Stepwise Redesign of a Minibinder Against a Helicase Fragment

The target was a DNA 3'-5' helicase from Emiliania huxleyi, possibly represented by only one of its domains.

Target sequence: MAHSLGWLIAALQKEPEFTLVLVSTTKLCENVCKLLRDYEVSADCFHAQMAEEDKKVAQSNFEEAKVLVFVATMGSFGMGVHSSKPIKHVVHYGAPQSLEDYYNEVGRAGRDGAHARCTLILTSE

Starting binder, 64 residues: MIIITFDFSPDGKVTVRAYSDAAARYLDSATIPDKDIERVIRRIFEFYRRGRIHSENFLKRVLQ

Computed backbone of the complex, before any changes:
């Protein structure tokens, strides 16, 4: 787990930028968020199994760009939720459920017409 | 594992890079027009589903 995201942690420590990380499970979502926080990267997690009050806080932090990294399960993140800052990097940790979902999620990057990056991490399964 | 990055630039081009593992060992890269990105993504997932993403020339095959 930590080895596959070590590059991301190192990059964010060197050059902080607003990042969305999409993962396949709620457990992975919580684990990635904890990993980031353990390395002093500002992060919140978001998934359907969270208490409603915790979801509201995480959503507010994302919308106001109060955290550096927002970690969410694929499909849990509503289409109507927007941040006040452009997302500079969208990371998919795992294959998305469909190509349409992937394309829509990639489209969240770089809405200000500046440079943006999307990263897709695939295993050989 | 494979890591694929898409760097979108303001000039309407996308630089696609592929790396072979968690240590991000470089494999290949290419620059394509933004308009081609959906087709390239579709082919990447076709290769992934068939288990054909561990080739030194992965991106060249995807772009053909």

Every structure and every effect described here was computed from predicted complexes and judged at the binding interface; none was measured.

1. The first step combined four replacements near the binder's N-terminus: M1D in the leading loop, and T5Q, F6V and D7S in strand 1. M1 had rested against S4 and T123 of the target, T5 against T119 and F6 against C118, while D7 formed a salt bridge with R117. With M1D, T5Q, F6V and D7S, the binder was expected to bind much less tightly, and the starting design remained the running best. Q5 gained a hydrogen bond to T119, but V6 and S7 made only slight contact, the salt bridge disappeared, and the binder shifted, losing backbone hydrogen bonds at I2, I4 and F8. The loss of charge pairing and of aromatic bulk probably both contributed, though the step cannot separate them.

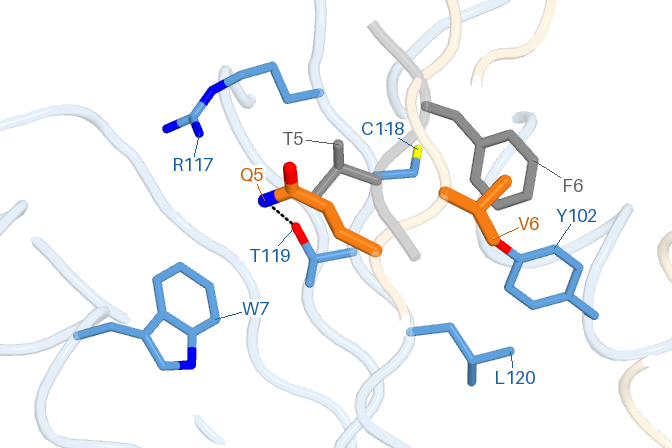
Close-up of F6V and T5Q on the binder, with the old side chains in gray, the new ones in orange, and target residues W7, Y102, R117, C118, T119 and L120 in blue. These views use one predicted model apiece and draw its polar contacts as dashes; the discussion ignores those that don't recur across predictions.

2. Four tyrosines were then introduced into the starting design: D7Y in strand 1, P10Y in the following loop, F45Y in helix 1 and H54Y in a later loop. D7 paired with the target's R117, P10 touched A114 and H115, F45 sat among P96, L99, Y102 and L120, and H54 only grazed S124. The variant carrying D7Y, P10Y, F45Y and H54Y was predicted likely to bind the target less avidly than the running best, which stayed unchanged. Y7 still lay against R117 but without a salt bridge, and Y45 kept a broad set of contacts, including A95 and L122. Replacing an acid with a neutral ring opposite an arginine is a plausible cost, but the other three changes could also have mattered.

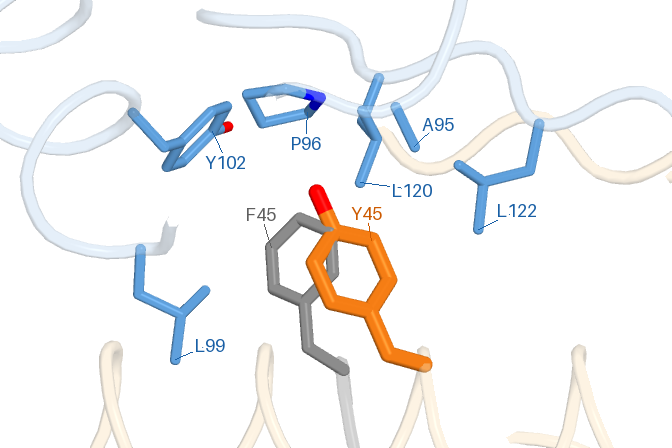
Close-up of F45Y on the binder, with target residues A95, P96, L99, Y102, L120 and L122.

3. The next step paired I4F in strand 1 with A22V in a loop. The backbone of I4 was hydrogen-bonded to the backbone of the target's L120, and A22 lightly touched H3 and S4. Variant I4F, A22V was annotated, by prediction, as affinity-lowering, and it was set aside. F4 kept the backbone hydrogen bond and added contact with L122, while V22 lost its slight hold on the target. The added contact evidently did not pay for itself; the bulk of the phenylalanine may have been poorly accommodated, though the loop change is not excluded.

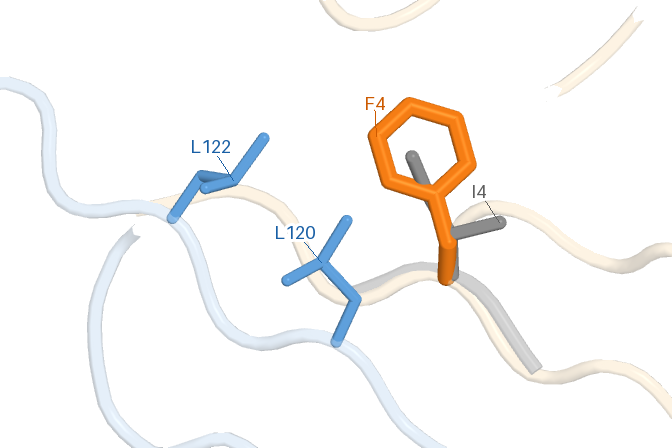
Close-up of I4F on the binder, with target residues L120 and L122.

4. Two replacements followed at the ends of the first strand region: M1G in the leading loop and S9Y in strand 1. M1 lay against the target's S4 and T123, whereas S9 made only slight contact with H115. Computationally, the binder carrying M1G and S9Y bound favorably compared with the running best, and both replacements were carried forward. G1 retained only light contact with L122, T123 and S124, but Y9 now rested against H115. Nearby, I3 reached S4, T5 reached W7, and D7 gained a hydrogen bond to H115. The larger aromatic surface of Y9 beside H115 is a likely contributor, although the share owed to M1G is unknown.

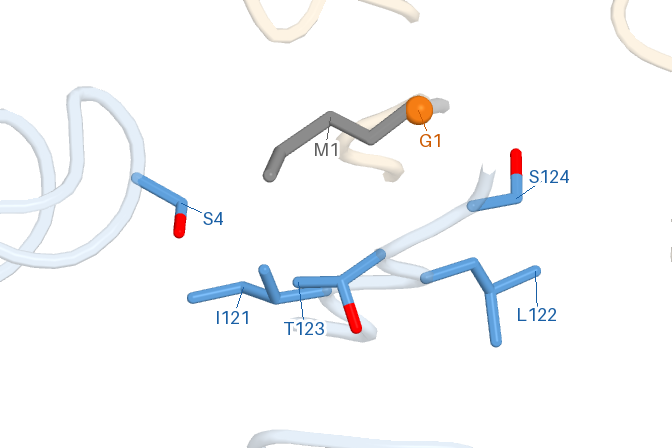
Close-up of M1G on the binder, with target residues S4, I121, L122, T123 and S124.

5. On this new running best, I4R in strand 1 was combined with E38L in helix 1. I4 held its backbone hydrogen bond with the target's L120, while E38 lay against Y103 and hydrogen-bonded to it through its own backbone. All told, the I4R, E38L variant was predicted to bind the target far more weakly, and it was not kept. The model could not place the binder reliably on the target, so no new contacts can be described. A long, charged side chain at position 4 is one possible cause, but E38L may have contributed.

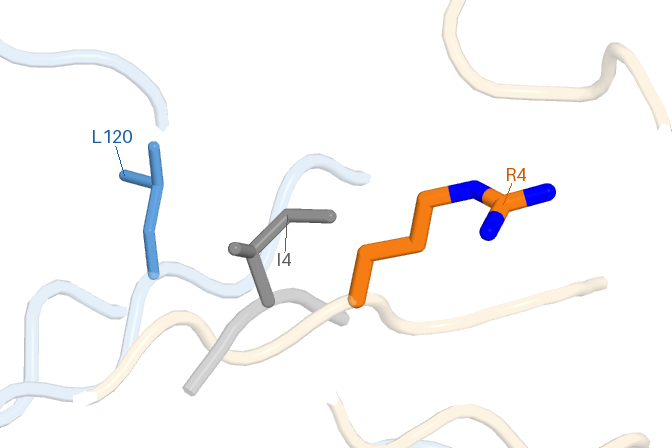
Close-up of I4R, with the variant laid onto the earlier design's pose, and target residue L120.

6. The next step changed four binder residues: D21S in a loop, and I37H, I41V and F45L in helix 1. D21 had grazed the target's H3 and S4, I37 had no steady contact, I41 lay against Y102 and Y103, and F45 touched P96, L99, L120 and L122. With D21S, I37H, I41V and F45L, the binder was expected to bind more tightly, and it became the running best. S21 settled against H3 and S4 with a backbone hydrogen bond to H3; H37 contacted Y102 and hydrogen-bonded to it; V41 touched L99 and Y102; and L45 kept P96 and L122. New polar contacts at positions 21 and 37 may have outweighed the smaller helix side chains, but no single replacement can be credited.

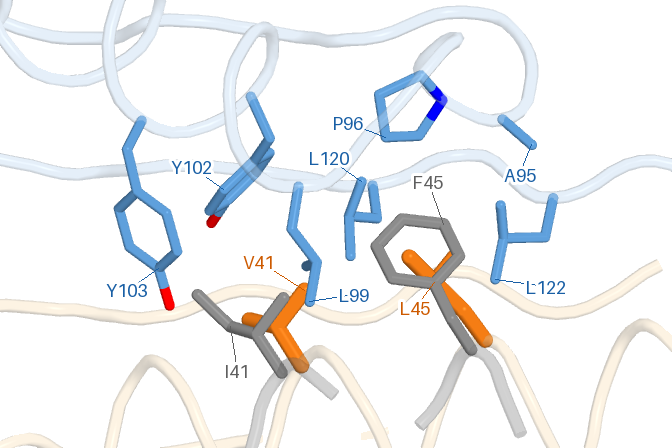
Close-up of F45L and I41V on the binder, with target residues A95, P96, L99, Y102, Y103, L120 and L122.

7. Four replacements in the binder's first two strands came next: I2L, I4Y and D7E in strand 1, and R17Q in strand 2. I2 lay against the target's L122 and shared a backbone hydrogen bond with it, I4 was bonded through its backbone to L120, D7 engaged both H115 and R117, and R17 touched nothing steadily. The I2L, I4Y, D7E, R17Q variant was predicted likely to bind the target far less avidly than the running best, which was retained. E7 preserved the salt bridge and Y4 added contact with L122, but L2 no longer lay against L122, and G1 lost its backbone hydrogen bond to S124. The bulk of Y4 may have been unfavorable; the surviving salt bridge shows that charge loss was not the explanation here.

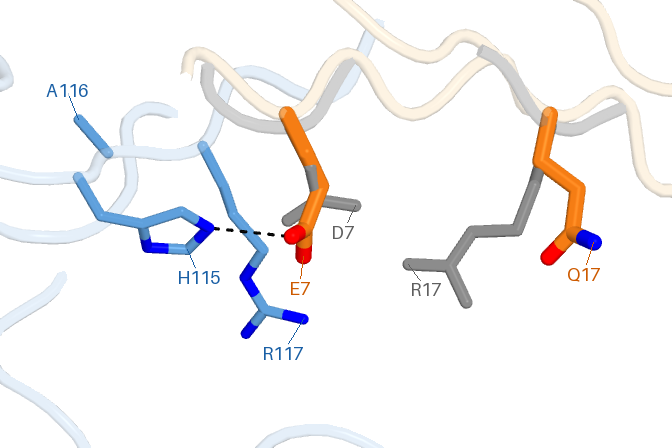
Close-up of D7E and R17Q on the binder, with target residues H115, A116 and R117.

8. P10Q, in the loop after strand 1, was then tried with D34S in helix 1. P10 rested against the target's A114, and D34 had no steady contact. Variant P10Q, D34S was annotated, by prediction, as affinity-preserving; with no gain, it was not carried forward. Q10 kept A114 and its side chain hydrogen-bonded to the backbone of G113, while S34 remained clear of the target. The extra polar contact apparently brought little net benefit.

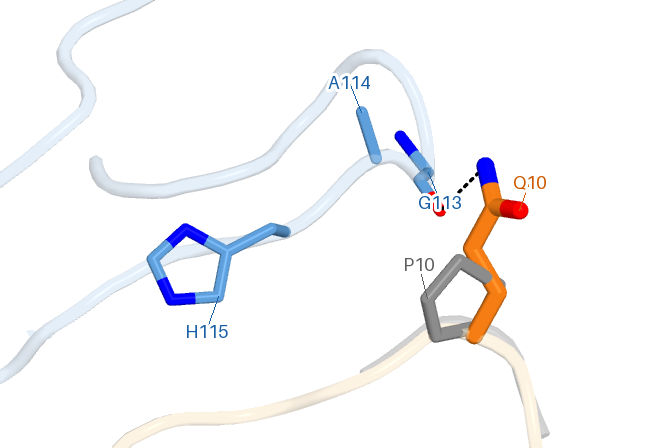
Close-up of P10Q on the binder, with target residues G113, A114 and H115.

9. The next step joined F6Q and D7E in strand 1 with S21R in a loop and Y48F in helix 1. F6 held a backbone hydrogen bond with the target's C118, D7 engaged H115 and R117, S21 touched H3 and S4, and Y48 lay against L122 and T123 while hydrogen-bonding to the backbone of T123. Computationally, the binder carrying F6Q, D7E, S21R and Y48F bound very unfavorably compared with the running best, and it was dropped. Q6 gained a hydrogen bond to Y102 and R21 one to S4, yet E7 lost the salt bridge and F48 lost the hydrogen bond to T123. Removing the tyrosine's hydroxyl accounts for that last loss; how much each change cost is unresolved.

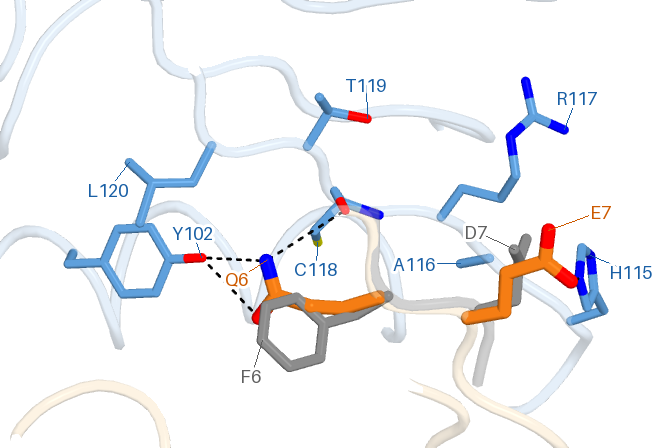
Close-up of F6Q and D7E on the binder, with target residues Y102, H115, A116, R117, C118, T119 and L120.

10. L45K in helix 1 was paired with I53A in a later loop. L45 rested against the target's P96 and L122, whereas I53 only brushed S124. All told, the L45K, I53A variant was predicted to bind the target much more weakly, and the running best stood. K45 hydrogen-bonded to the backbone of P96 but gave up its contact with L122, and V41 lost L99. Placing a charge where a greasy side chain had met P96 and L122 is the likelier cause, since I53 had contributed so little contact.

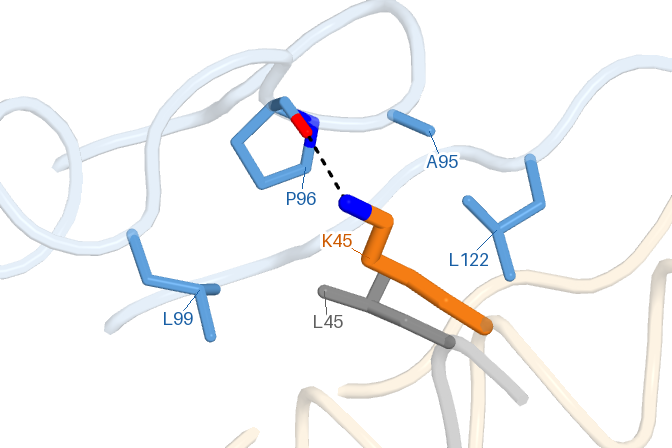
Close-up of L45K on the binder, with target residues A95, P96, L99 and L122.

11. Four positions changed together in the following step: Y9P in strand 1, R17T and Y19F in strand 2, and I44Q in helix 1. Y9 lay against the target's H115 and Y19 against W7, I44 lightly touched L122, and R17 had no steady contact. With Y9P, R17T, Y19F and I44Q, the binder was expected to bind much less tightly, and none of the four was retained. P9 only skimmed H115, F19 lost W7, and I2 lost its contact with L122, although Q44 gained one there. Loss of the aromatic ring at position 9 may have hurt, but the step does not isolate it.

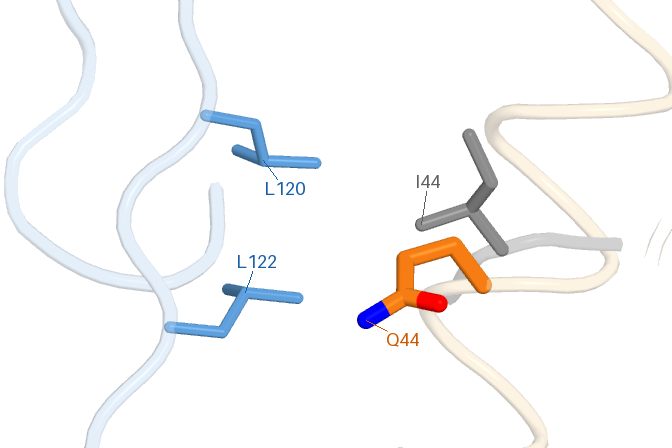
Close-up of I44Q on the binder, with target residues L120 and L122.

12. I2F, F6L and Y9F in strand 1 were next combined with Y48H in helix 1. I2 and F6 were held by backbone hydrogen bonds to the target's L122 and C118, Y9 lay against H115, and Y48 touched L122 and T123. The I2F, F6L, Y9F, Y48H variant was predicted likely to bind the target less avidly than the running best, which did not change. Both strand hydrogen bonds survived, F9 kept H115, and H48 still bonded to the backbone of T123. However, F2 no longer lay against L122, H48 lost its packing against T123, and G1 lost its hydrogen bond to S124. The smaller ring at position 48 may explain part of the decline.

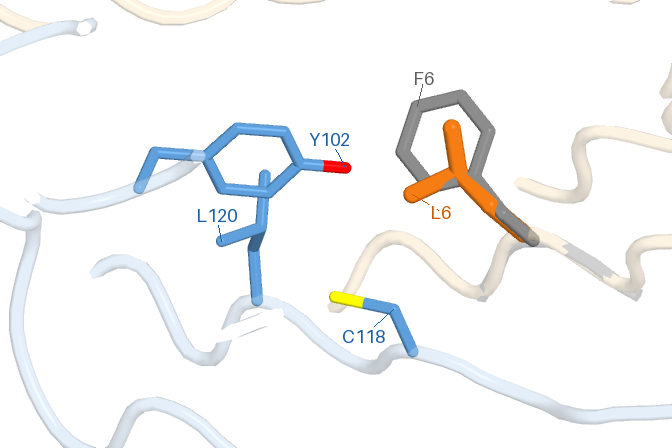
Close-up of F6L on the binder, with target residues Y102, C118 and L120.

13. F8I in strand 1 was tested with R17N in strand 2. F8 lay against the target's A116 and C118 and shared a backbone hydrogen bond with A116; R17 had no steady contact. Variant F8I, R17N was annotated, by prediction, as affinity-preserving, so the running best was left as it was. I8 kept the backbone hydrogen bond but not the side-chain contacts, while F6 newly rested against C118. The aromatic ring at position 8 therefore appeared dispensable, probably because the backbone contact remained.

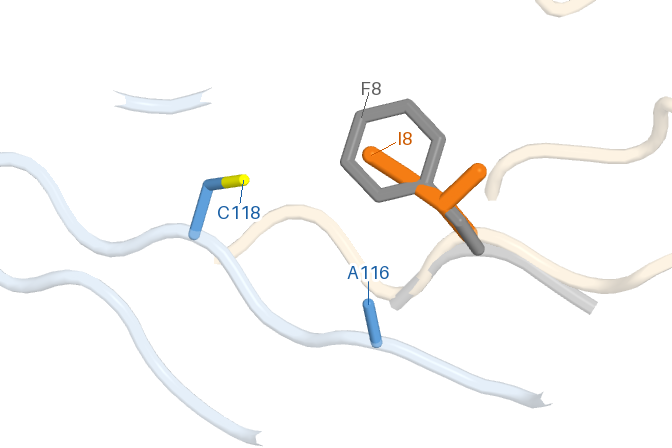
Close-up of F8I on the binder, with target residues A116 and C118.

14. The next step placed I2V, I4V and F8H in strand 1 alongside A22K in a loop. The three strand residues were bonded through their backbones to the target's L122, L120 and A116, and A22 slightly touched H3. Computationally, the binder carrying I2V, I4V, F8H and A22K bound comparably to the running best, and it was not adopted. All three backbone hydrogen bonds persisted; V2 still lay against L122, and K22 still grazed H3. H8 lost the contacts made by the phenylalanine ring. Valine resembles isoleucine in shape and polarity, which fits the small effect.

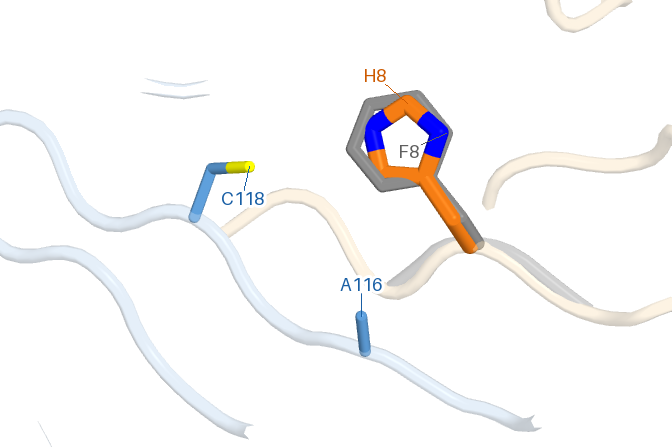
Close-up of F8H on the binder, with target residues A116 and C118.

15. I4S, F8H and Y9F in strand 1 were then joined with Y48W in helix 1. I4 and F8 held the target's L120 and A116 through their backbones, Y9 lay against H115, and Y48 contacted L122 and T123. All told, the I4S, F8H, Y9F, Y48W variant was predicted to bind the target no differently, and the running best was kept. Both backbone hydrogen bonds remained, F9 stayed on H115, and W48 touched A95 and L122 while still hydrogen-bonding to the backbone of T123. Keeping a large aromatic ring able to form that bond may explain why position 48 tolerated the change.

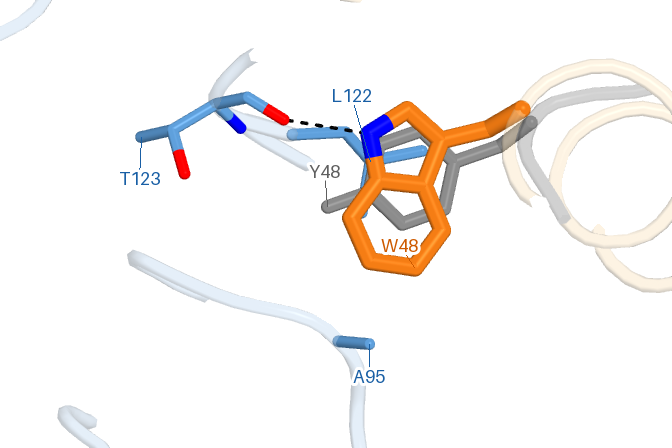
Close-up of Y48W on the binder, with target residues A95, L122 and T123.

16. F6R in strand 1 was combined with R42Y in helix 1. F6 was bonded through its backbone to the target's C118, and R42 lay against L99. With F6R and R42Y, the binder was expected to bind less tightly, and neither replacement was carried forward. R6 gained a hydrogen bond to Y102 and Y42 kept L99, but H37 lost both its contact with Y102 and its hydrogen bond there, and F8 lost A116. The long, charged R6 may have displaced H37 from Y102, though R42Y could have played a part.

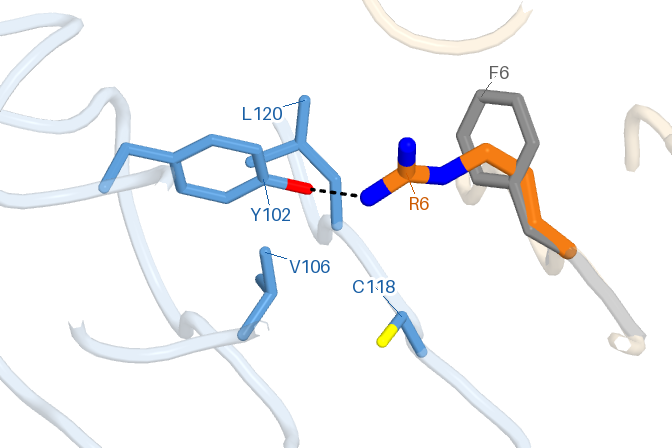
Close-up of F6R on the binder, with target residues Y102, V106, C118 and L120.

The overall best was therefore the design reached at step 6, carrying M1G, S9Y, D21S, I37H, I41V and F45L. It was predicted to bind far more strongly than the starting design.

Final binder: GIIITFDFYPDGKVTVRAYSSAAARYLDSATIPDKDHERVVRRILEFYRRGRIHSENFLKRVLQ

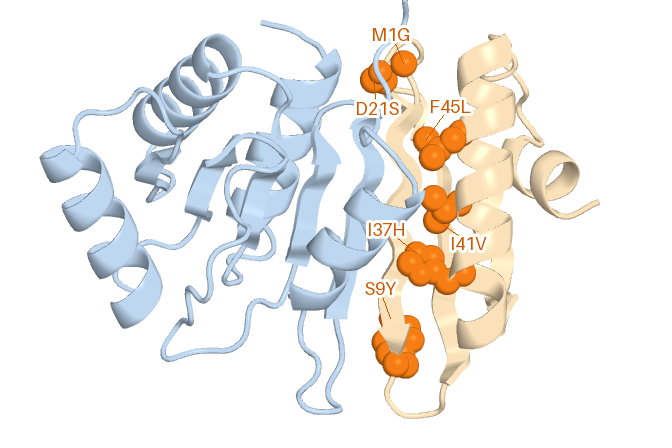
The whole final complex, with the target in pale blue, the binder in pale orange, and side chains that differ from the start shown as orange spheres.

What this target wants from a binder

The predictions favored a binder whose first strand pairs with the target's edge strand, residues 116 to 122, through backbone hydrogen bonds from positions 2, 4, 6 and 8. Those bonds were not sufficient alone, since several weaker variants kept them. At position 2, valine was tolerated, while leucine and phenylalanine appeared only in weaker combinations. Position 4 accepted valine or serine, but phenylalanine, tyrosine and arginine all accompanied losses, so small side chains are the safer choice. Phenylalanine is best kept at position 6, where valine, glutamine, leucine and arginine all came with weaker predictions. Position 8 was permissive.

At position 7, aspartate suits R117 and H115; serine, tyrosine and glutamate never appeared in an improved design, although none was tested alone. An aromatic residue at position 9 suits H115, with tyrosine or phenylalanine both workable and proline doubtful.

On the helix, position 45 favors a greasy side chain against P96 and L122, with leucine preferred and lysine best avoided. Position 48 favors a large aromatic that can also hydrogen-bond to the backbone of T123, as tyrosine and tryptophan did. Histidine at 37 and serine at 21 offer polar contacts to Y102 and H3, but they arrived together and their separate value is unproven. Above all, the predictions warn against judging a replacement by one new hydrogen bond: several variants gained one and were still expected to bind less well.